# Reshaping a minibinder against a Methanobrevibacter colicin immunity protein

The target is a colicin immunity protein from Methanobrevibacter, possibly just one domain of it, and the binder is an 89-residue miniprotein. Every structure and binding effect described here is computed; none has been measured.

Target sequence: MKSETNKESKYPMTYEEFKERVIELFLGEADSPKDLEFRMYLLNEYGDDIIRGEYEDACYYYDDPKSPDNEFTDEGLLMQPVRILEMI

Starting design: QEFDFEESYKDSKRRLRDARNKEDVFRVFKEFFLENYKHFREIRRKLRRKKKKGDDDEDIEELEEELEEFEEIMKKYTKLFQEFLEEFE

The two are predicted to dock like this:
Amino acid sequence: MKSETNKESKYPMTYEEFKERVIELFLGEADSPKDLEFRMYLLNEYGDDIIRGEYEDACYYYDDPKSPDNEFTDEGLLMQPVRILEMI
Amino acid sequence: QEFDFEESYKDSKRRLRDARNKEDVFRVFKEFFLENYKHFREIRRKLRRKKKKGDDDEDIEELEEELEEFEEIMKKYTKLFQEFLEEFE
């Protein structure tokens, strides 16, 4: 029997994939060089806390046997950390 | 005992007034944000669990109001933060 040590996540998306897509969306929304610079600052200062926090909660919801939504595959899910960052 | 968004706002507003430079303003804002965001996540998780259990609609509505309070407090504080930040420019 082959080992099941394949590191493929049980979640639809790994943290690295989630973070990459969030960063792409957040920086892609910049409307000026100054806005881009500020968005990069926000990612540098808050990124780990917000993106990791939203991913952890998405995993928490996904693990809930009665969750009504797939938190990972909806474009709205990727916008949650973007919305939080944009409150700053 | 329980986190209070309004008390956090009042404390952070006082600390903003004590800021000596732009770096202080950024630090006070970050501390305020992270503290409130942590509580926001706790409330959001609690709300999700209660909805799944079919708990009392009144309890659910109360938690939803707390989530909205986070957004309202953030809007108020971000505006204040921007005003203080411009004082150092």

The binder's second helix makes most of the contacts. Near its beginning, Phe29 and Phe33 rest on a hydrophobic patch formed by target Tyr46, Ile50, Ile84 and Ile88. Further along, binder Tyr37 hydrogen-bonds to target Glu54, and binder Arg41, Arg44 and Arg45 face an acidic stretch comprising target Glu54, Glu56 and Asp57. Binder Arg48 and Lys52 reach the target loop around Ser67, while the third helix leans on target Met87.

Each step makes several substitutions in the parent sequence, meaning the best design so far, and is compared with it.

## Step 1: Positions 41, 45 and 70

Arginine 41 goes to serine, arginine 45 to glutamine and phenylalanine 70 to leucine. For this variant, we'd expect binding to be far weaker than the parent's.

The model cannot place it reliably. In the parent, both arginines form salt bridges with target Asp57, Arg41 also pairs with target Glu56, and Phe70 lies against target Met87. Removing positive charge opposite an acidic surface is a likely cause.

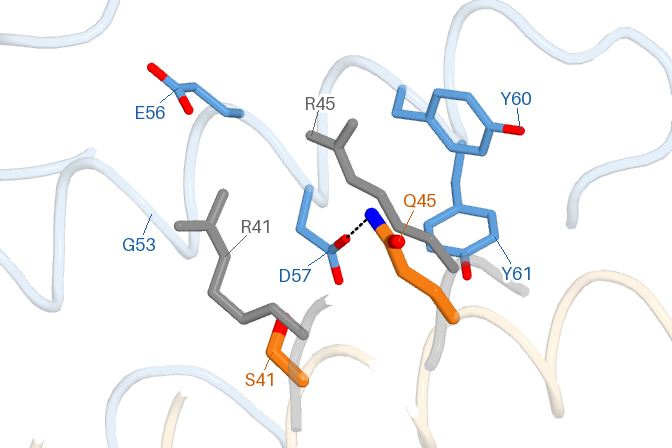
Arginine 41 to serine and arginine 45 to glutamine near target Glu56, Asp57 and Tyr60, with old side chains gray, new ones orange and target residues blue. Throughout, dashed lines are the polar contacts of just the one model drawn; the text follows the consensus of the predictions, so the two can differ.

## Step 2: Positions 44, 45 and 48

Arginine 44 becomes tryptophan, and arginines 45 and 48 become lysine. The predicted outcome is a loss of affinity.

The lysines keep salt bridges to target Asp57 and Glu71, respectively, although Lys48 lacks the hydrogen bond to target Ser67. Trp44 gives up arginine's pairing with target Glu54 and Asp57 and only grazes the surface, which may be the larger cost.

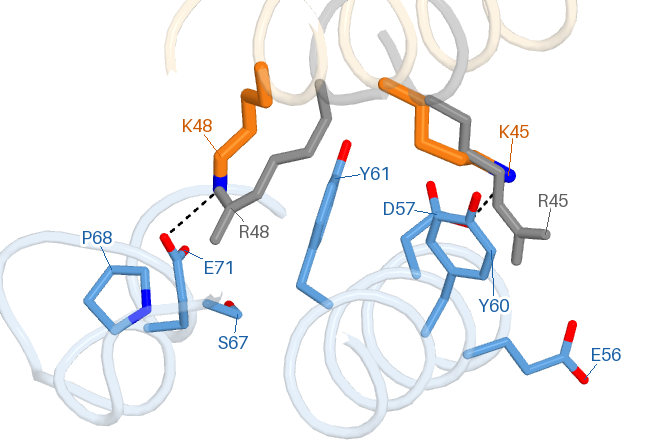
Arginines 45 and 48 to lysine, beside target Asp57, Tyr61, Ser67 and Glu71.

## Step 3: Positions 30, 40 and 48

This step changes lysine 30 to asparagine, phenylalanine 40 to tyrosine and arginine 48 to methionine. The interaction with the target is predicted to be greatly weakened.

Asn30 still touches target Tyr46 but loses lysine's salt bridge and backbone hydrogen bond with target Glu45. Met48 trades polar bonds for packing against target Tyr60, Tyr61 and Ser67, and Tyr40 settles onto target Ile84. The added packing apparently cannot repay the lost polar contacts.

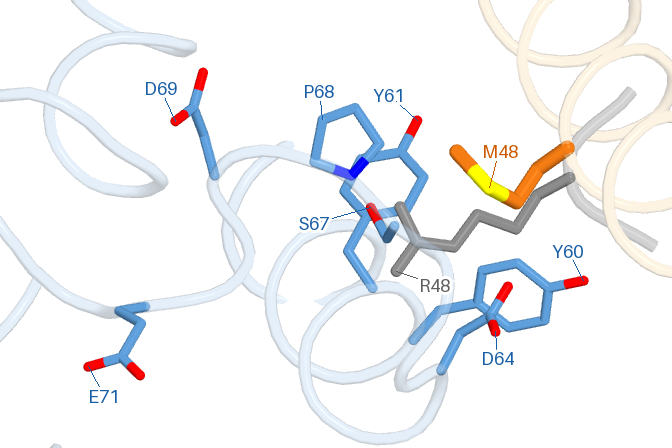
Arginine 48 to methionine, among target Tyr60, Tyr61, Ser67 and Glu71.

## Step 4: Positions 41, 49 and 71

Here arginine 41 goes to glutamine, arginine 49 to histidine and glutamate 71 to isoleucine. Per the model, this probably lowers affinity sharply.

Gln41 preserves the hydrogen bond to the backbone of target Gly53 but, being neutral, cannot form salt bridges with target Glu56 and Asp57. His49 loses the hydrogen bond to target Tyr60, and Ile71 scarcely reaches target Met87. Hydrogen bonding alone may not suffice at position 41.

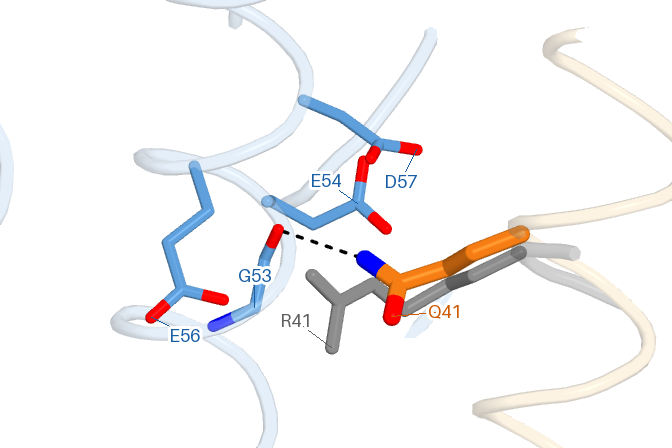
Arginine 41 to glutamine, facing target Gly53, Glu56 and Asp57.

## Step 5: Positions 33, 37 and 41

The substitutions are phenylalanine 33 to tryptophan, tyrosine 37 to arginine and arginine 41 to tyrosine. We'd expect much weaker binding than the parent's.

No dependable bound arrangement emerges. Tryptophan may crowd the patch that Phe33 fills, arginine puts a charge where Tyr37 covers target Ile50 and Ile84, and position 41 loses its charge. Any of these could be responsible.

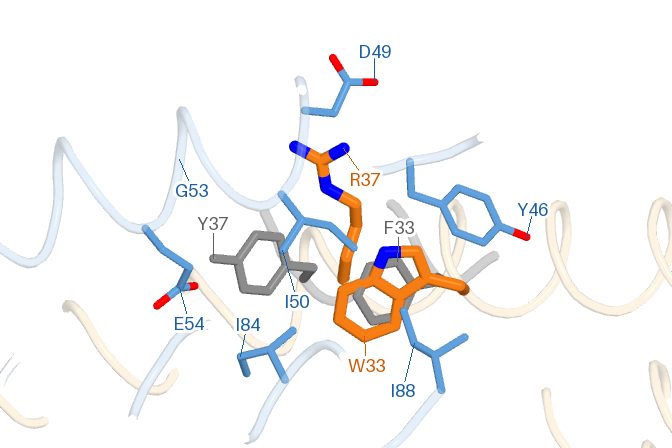
Phenylalanine 33 to tryptophan and tyrosine 37 to arginine, near target Tyr46, Ile50, Glu54 and Ile84.

## Step 6: Positions 48, 52 and 81

Arginine 48 becomes histidine, lysine 52 becomes arginine and phenylalanine 81 becomes leucine. The predicted outcome is a gain of affinity.

His48 gives up bonds to target Ser67 and Glu71, but packs against target Tyr61 and Ser67 and hydrogen-bonds to target Asp64. Arg52 leaves target Lys66 to form a salt bridge with the same aspartate. Position 81 makes no lasting contact either way. Elsewhere, binder Phe40 gains packing on target Ile84, as do binder Met74 and Thr78 on target Ile88, while a few other contacts lapse.

Engaging Asp64 plausibly helps, though no substitution is tested alone. All three are carried forward into the new parent sequence.

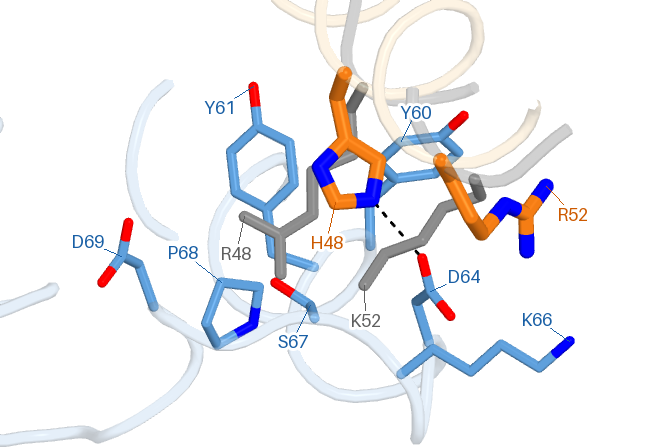
Arginine 48 to histidine and lysine 52 to arginine, beside target Tyr61, Asp64, Lys66 and Ser67.

## Step 7: Positions 74, 75 and 78

In the third helix, methionine 74 goes to phenylalanine, lysine 75 to arginine and threonine 78 to glycine. The modelled interaction is weakened.

Met74 packs against target Met87 and Ile88, and Thr78 against Ile88; their replacements only brush this surface. Arg75 adds just a glancing contact with Met87. Lost packing is the likely explanation, and glycine may also destabilize the helix.

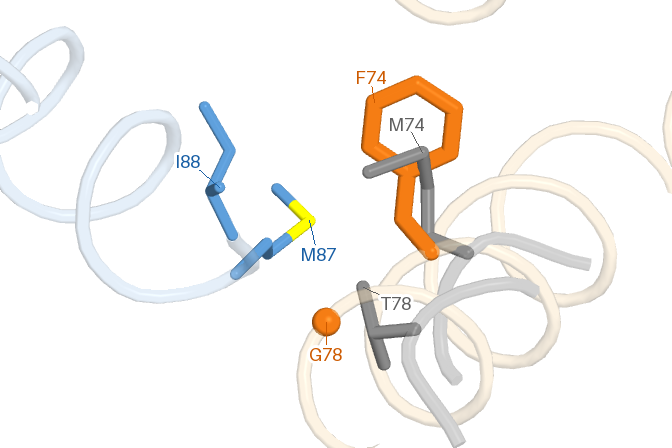
Methionine 74 to phenylalanine and threonine 78 to glycine, opposite target Met87 and Ile88.

## Step 8: Positions 26, 44 and 71

This step takes phenylalanine 26 to tyrosine, arginine 44 to asparagine and glutamate 71 to serine. Per the model, affinity probably falls steeply.

Position 26 remains peripheral. Short, neutral Asn44 loses the salt bridges to target Glu54 and Asp57 and the parent's hydrogen bond to target Tyr61. Ser71 loses a salt bridge to target Arg83, and the third helix sheds much of its packing. Both helices therefore seem to suffer.

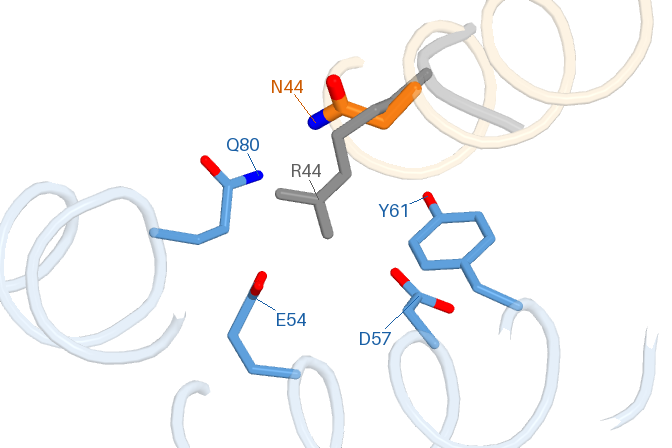
Arginine 44 to asparagine, near target Glu54, Asp57, Tyr61 and Gln80.

## Step 9: Positions 26, 49 and 71

Phenylalanine 26 becomes methionine, arginine 49 becomes phenylalanine and glutamate 71 becomes aspartate. For this variant, we'd expect binding on par with the parent's.

Met26 gains packing against target Tyr41, while Asp71 loses the bridge to target Arg83 and most contact with target Met87. Arg49 hardly touches the target in this parent, so Phe49 has little to lose. Small effects may cancel, and the parent sequence stays.

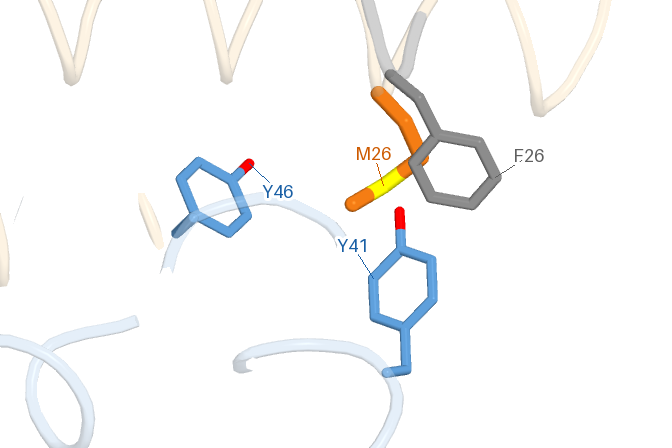
Phenylalanine 26 to methionine, beside target Tyr41 and Tyr46.

## Step 10: Positions 34, 37 and 70

Leucine 34 goes to glutamate, tyrosine 37 to tryptophan and phenylalanine 70 to lysine. The predicted outcome is a large loss of affinity.

The model finds no convincing complex. Leu34 lies against target Asp49, so glutamate there could be repelled. Tryptophan may be too bulky for the site between target Ile50, Glu54 and Ile84, and lysine brings charge to a hydrophobic contact with target Met87.

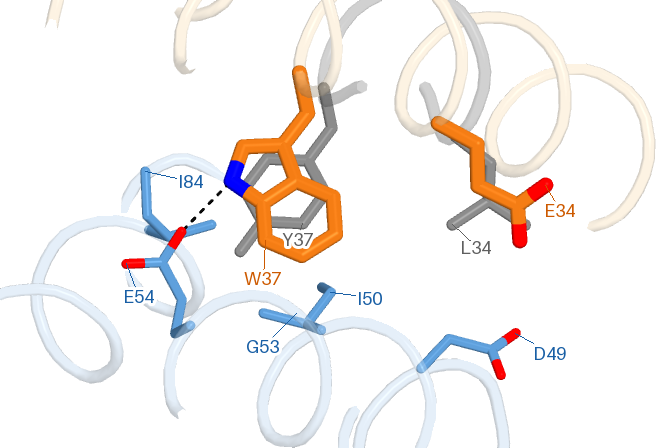
Leucine 34 to glutamate and tyrosine 37 to tryptophan, near target Asp49, Ile50, Glu54 and Ile84.

## Step 11: Positions 33, 37 and 52

The substitutions are phenylalanine 33 to valine, tyrosine 37 to isoleucine and arginine 52 to aspartate. The interaction is predicted to weaken.

Val33 no longer reaches target Ile50 or Ile84. Ile37 packs against both but cannot hydrogen-bond to target Glu54. Asp52 picks up contact with target Lys66, yet sits near the like-charged target Asp64. Binder Arg41 also shifts from target Glu56 and Asp57 to Glu54, so the cost is probably shared.

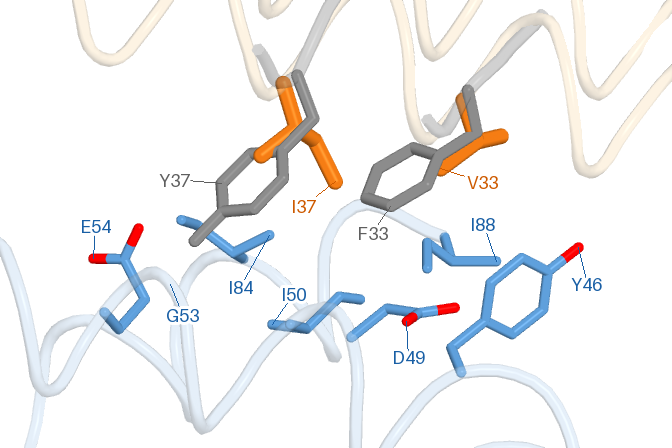
Phenylalanine 33 to valine and tyrosine 37 to isoleucine, against target Tyr46, Ile50, Ile84 and Ile88.

## Step 12: Positions 33, 41 and 71

Phenylalanine 33 becomes asparagine, while arginine 41 and glutamate 71 both become tyrosine. Per the model, this probably cuts affinity severely.

The variant's placement is uncertain, so we can reason only from the parent. Small, polar asparagine is a poor match for Phe33's hydrophobic patch, and tyrosines cannot supply the salt bridges made at positions 41 and 71.

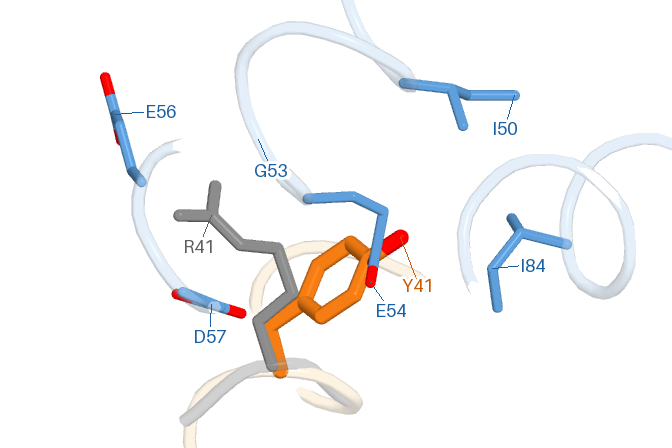
Arginine 41 to tyrosine, laid onto the parent's pose near target Gly53, Glu56 and Asp57.

## Step 13: Positions 41, 70 and 78

Arginine 41 goes to tyrosine, phenylalanine 70 to methionine and threonine 78 to alanine. We'd expect binding far weaker than the parent's.

Again no trustworthy complex appears. The changes at 70 and 78, which face target Met87 and Ile88, are chemically mild. Suspicion thus falls on losing Arg41 and its salt bridges, a feature shared with steps 1, 4, 5 and 12.

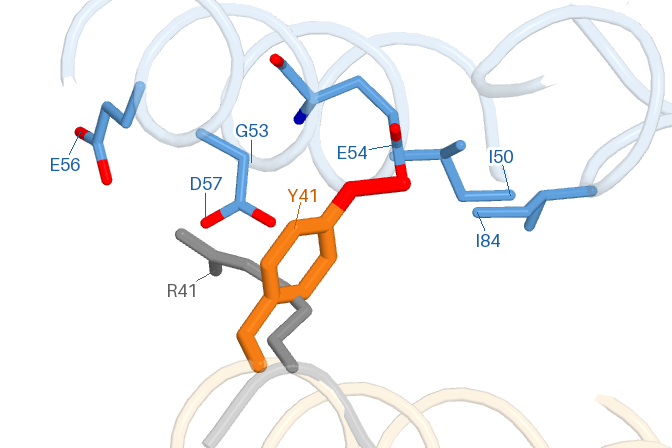
Arginine 41 to tyrosine, opposite target Gly53, Glu54, Glu56 and Asp57.

## Step 14: Positions 37, 45 and 48

This step changes tyrosine 37 to asparagine, arginine 45 to histidine and histidine 48 to lysine. The computed interaction is greatly weakened.

Asn37 keeps contact with target Ile84 but loses target Ile50 and Glu54. His45 touches target Asp57 without a salt bridge. Lys48 abandons target Asp64 for target Asp69 and Glu71, and those new salt bridges apparently do not offset the central losses.

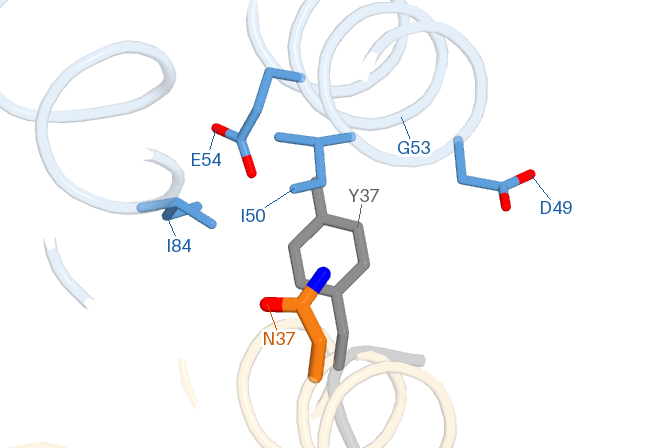
Tyrosine 37 to asparagine, near target Ile50, Glu54 and Ile84.

## Step 15: Positions 26, 37 and 75

Phenylalanine 26 becomes methionine, tyrosine 37 becomes histidine and lysine 75 becomes arginine. Per the model, this probably boosts affinity.

His37 loses the hydrogen bond to the backbone of target Ile50, but retains the packing on target Ile50, Glu54 and Ile84 and the hydrogen bond to Glu54. A compact, polar ring seems to suit this border between hydrophobic and acidic surfaces. Binder Arg41 adds packing against target Asp57, Met26 only skims the target, and Arg75 makes no stable contact.

These modest shifts do not fully explain the gain. All three substitutions join the parent sequence.

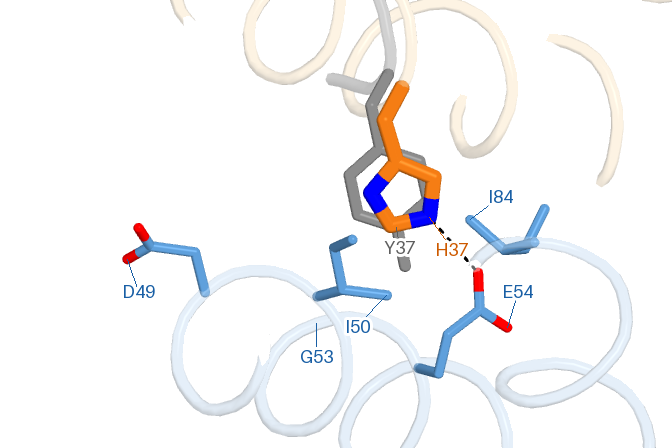
Tyrosine 37 to histidine, among target Ile50, Glu54 and Ile84.

## Step 16: Positions 40, 41 and 44

Phenylalanine 40 goes to asparagine, arginine 41 to glutamine and arginine 44 to tryptophan. For this variant, we'd expect much weaker binding.

Asn40 loses phenylalanine's packing against target Ile84 and Met87. Gln41 hydrogen-bonds to target Gly53 and Glu54, but neither it nor Trp44 can replace the arginines' salt bridges. Charge pairing and hydrophobic contact vanish together, and both probably matter.

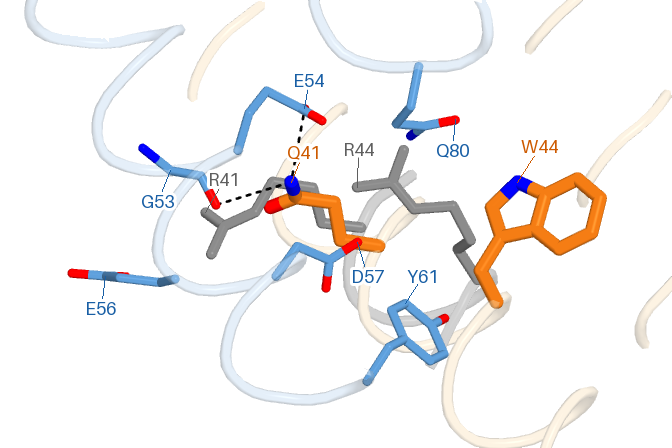
Arginine 41 to glutamine and arginine 44 to tryptophan, facing target Glu54, Glu56, Asp57 and Tyr61.

## Step 17: Positions 34, 52 and 74

Leucine 34 becomes valine, arginine 52 becomes asparagine and methionine 74 becomes arginine. The predicted outcome is a large loss of affinity.

Val34 falls almost out of reach of target Asp49, and Asn52 reduces the salt bridge with target Asp64 to a hydrogen bond. Arg74 bonds to the backbone of target Ile84 but leaves target Ile88. Binder Phe40 and Phe70 also lose packing, suggesting that arginine disturbs this hydrophobic cluster.

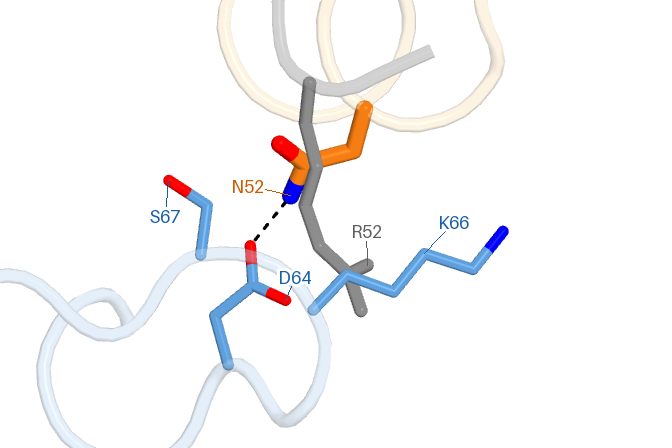
Arginine 52 to asparagine, beside target Asp64, Lys66 and Ser67.

## The best design

The best design is the one from step 15, which also carries the substitutions of step 6. It differs from the start by Met26, His37, His48, Arg52, Arg75 and Leu81. Its interface is modelled with confidence, and it is predicted to bind far better than the starting design.

Final sequence: QEFDFEESYKDSKRRLRDARNKEDVMRVFKEFFLENHKHFREIRRKLHRKKRKGDDDEDIEELEEELEEFEEIMRKYTKLLQEFLEEFE

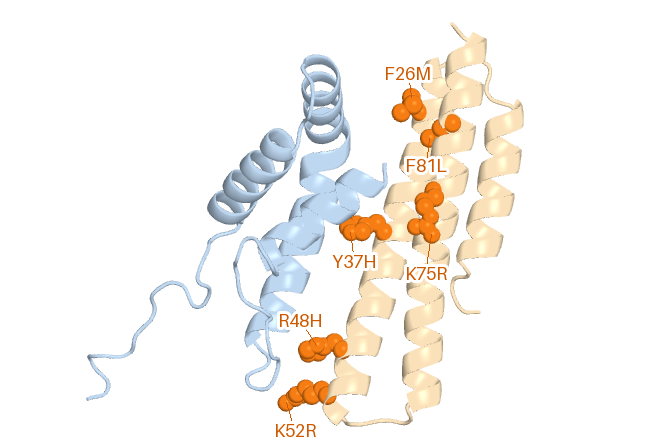
The final complex, with the target pale blue, the binder pale orange and side chains that differ from the start as orange spheres.

## What this target wants from a binder

Because substitutions always come in groups, these preferences are inferences. The predictions favor arginines at binder positions 41, 44 and 45, facing target Glu54, Glu56 and Asp57. Position 41 looks the most sensitive, since every variant replacing it fares far worse. On either side, they favor Lys30 against target Glu45, and His48 with Arg52 against target Asp64.

They also favor hydrophobic cover for target Tyr46, Ile50, Ile84, Met87 and Ile88, supplied by binder Phe29, Phe33, Phe40, Phe70 and Met74, with help from Thr78. Between the hydrophobic and acidic regions, position 37 does best with a ring that both packs and hydrogen-bonds to target Glu54: histidine in the best design, or tyrosine. Binder positions 26, 49, 75 and 81 contribute little direct contact.

The predictions discourage neutralizing the central arginines, placing acids near target Asp49 or Asp64, shrinking or enlarging Phe33, and putting charged or small polar side chains in place of the hydrophobic ones.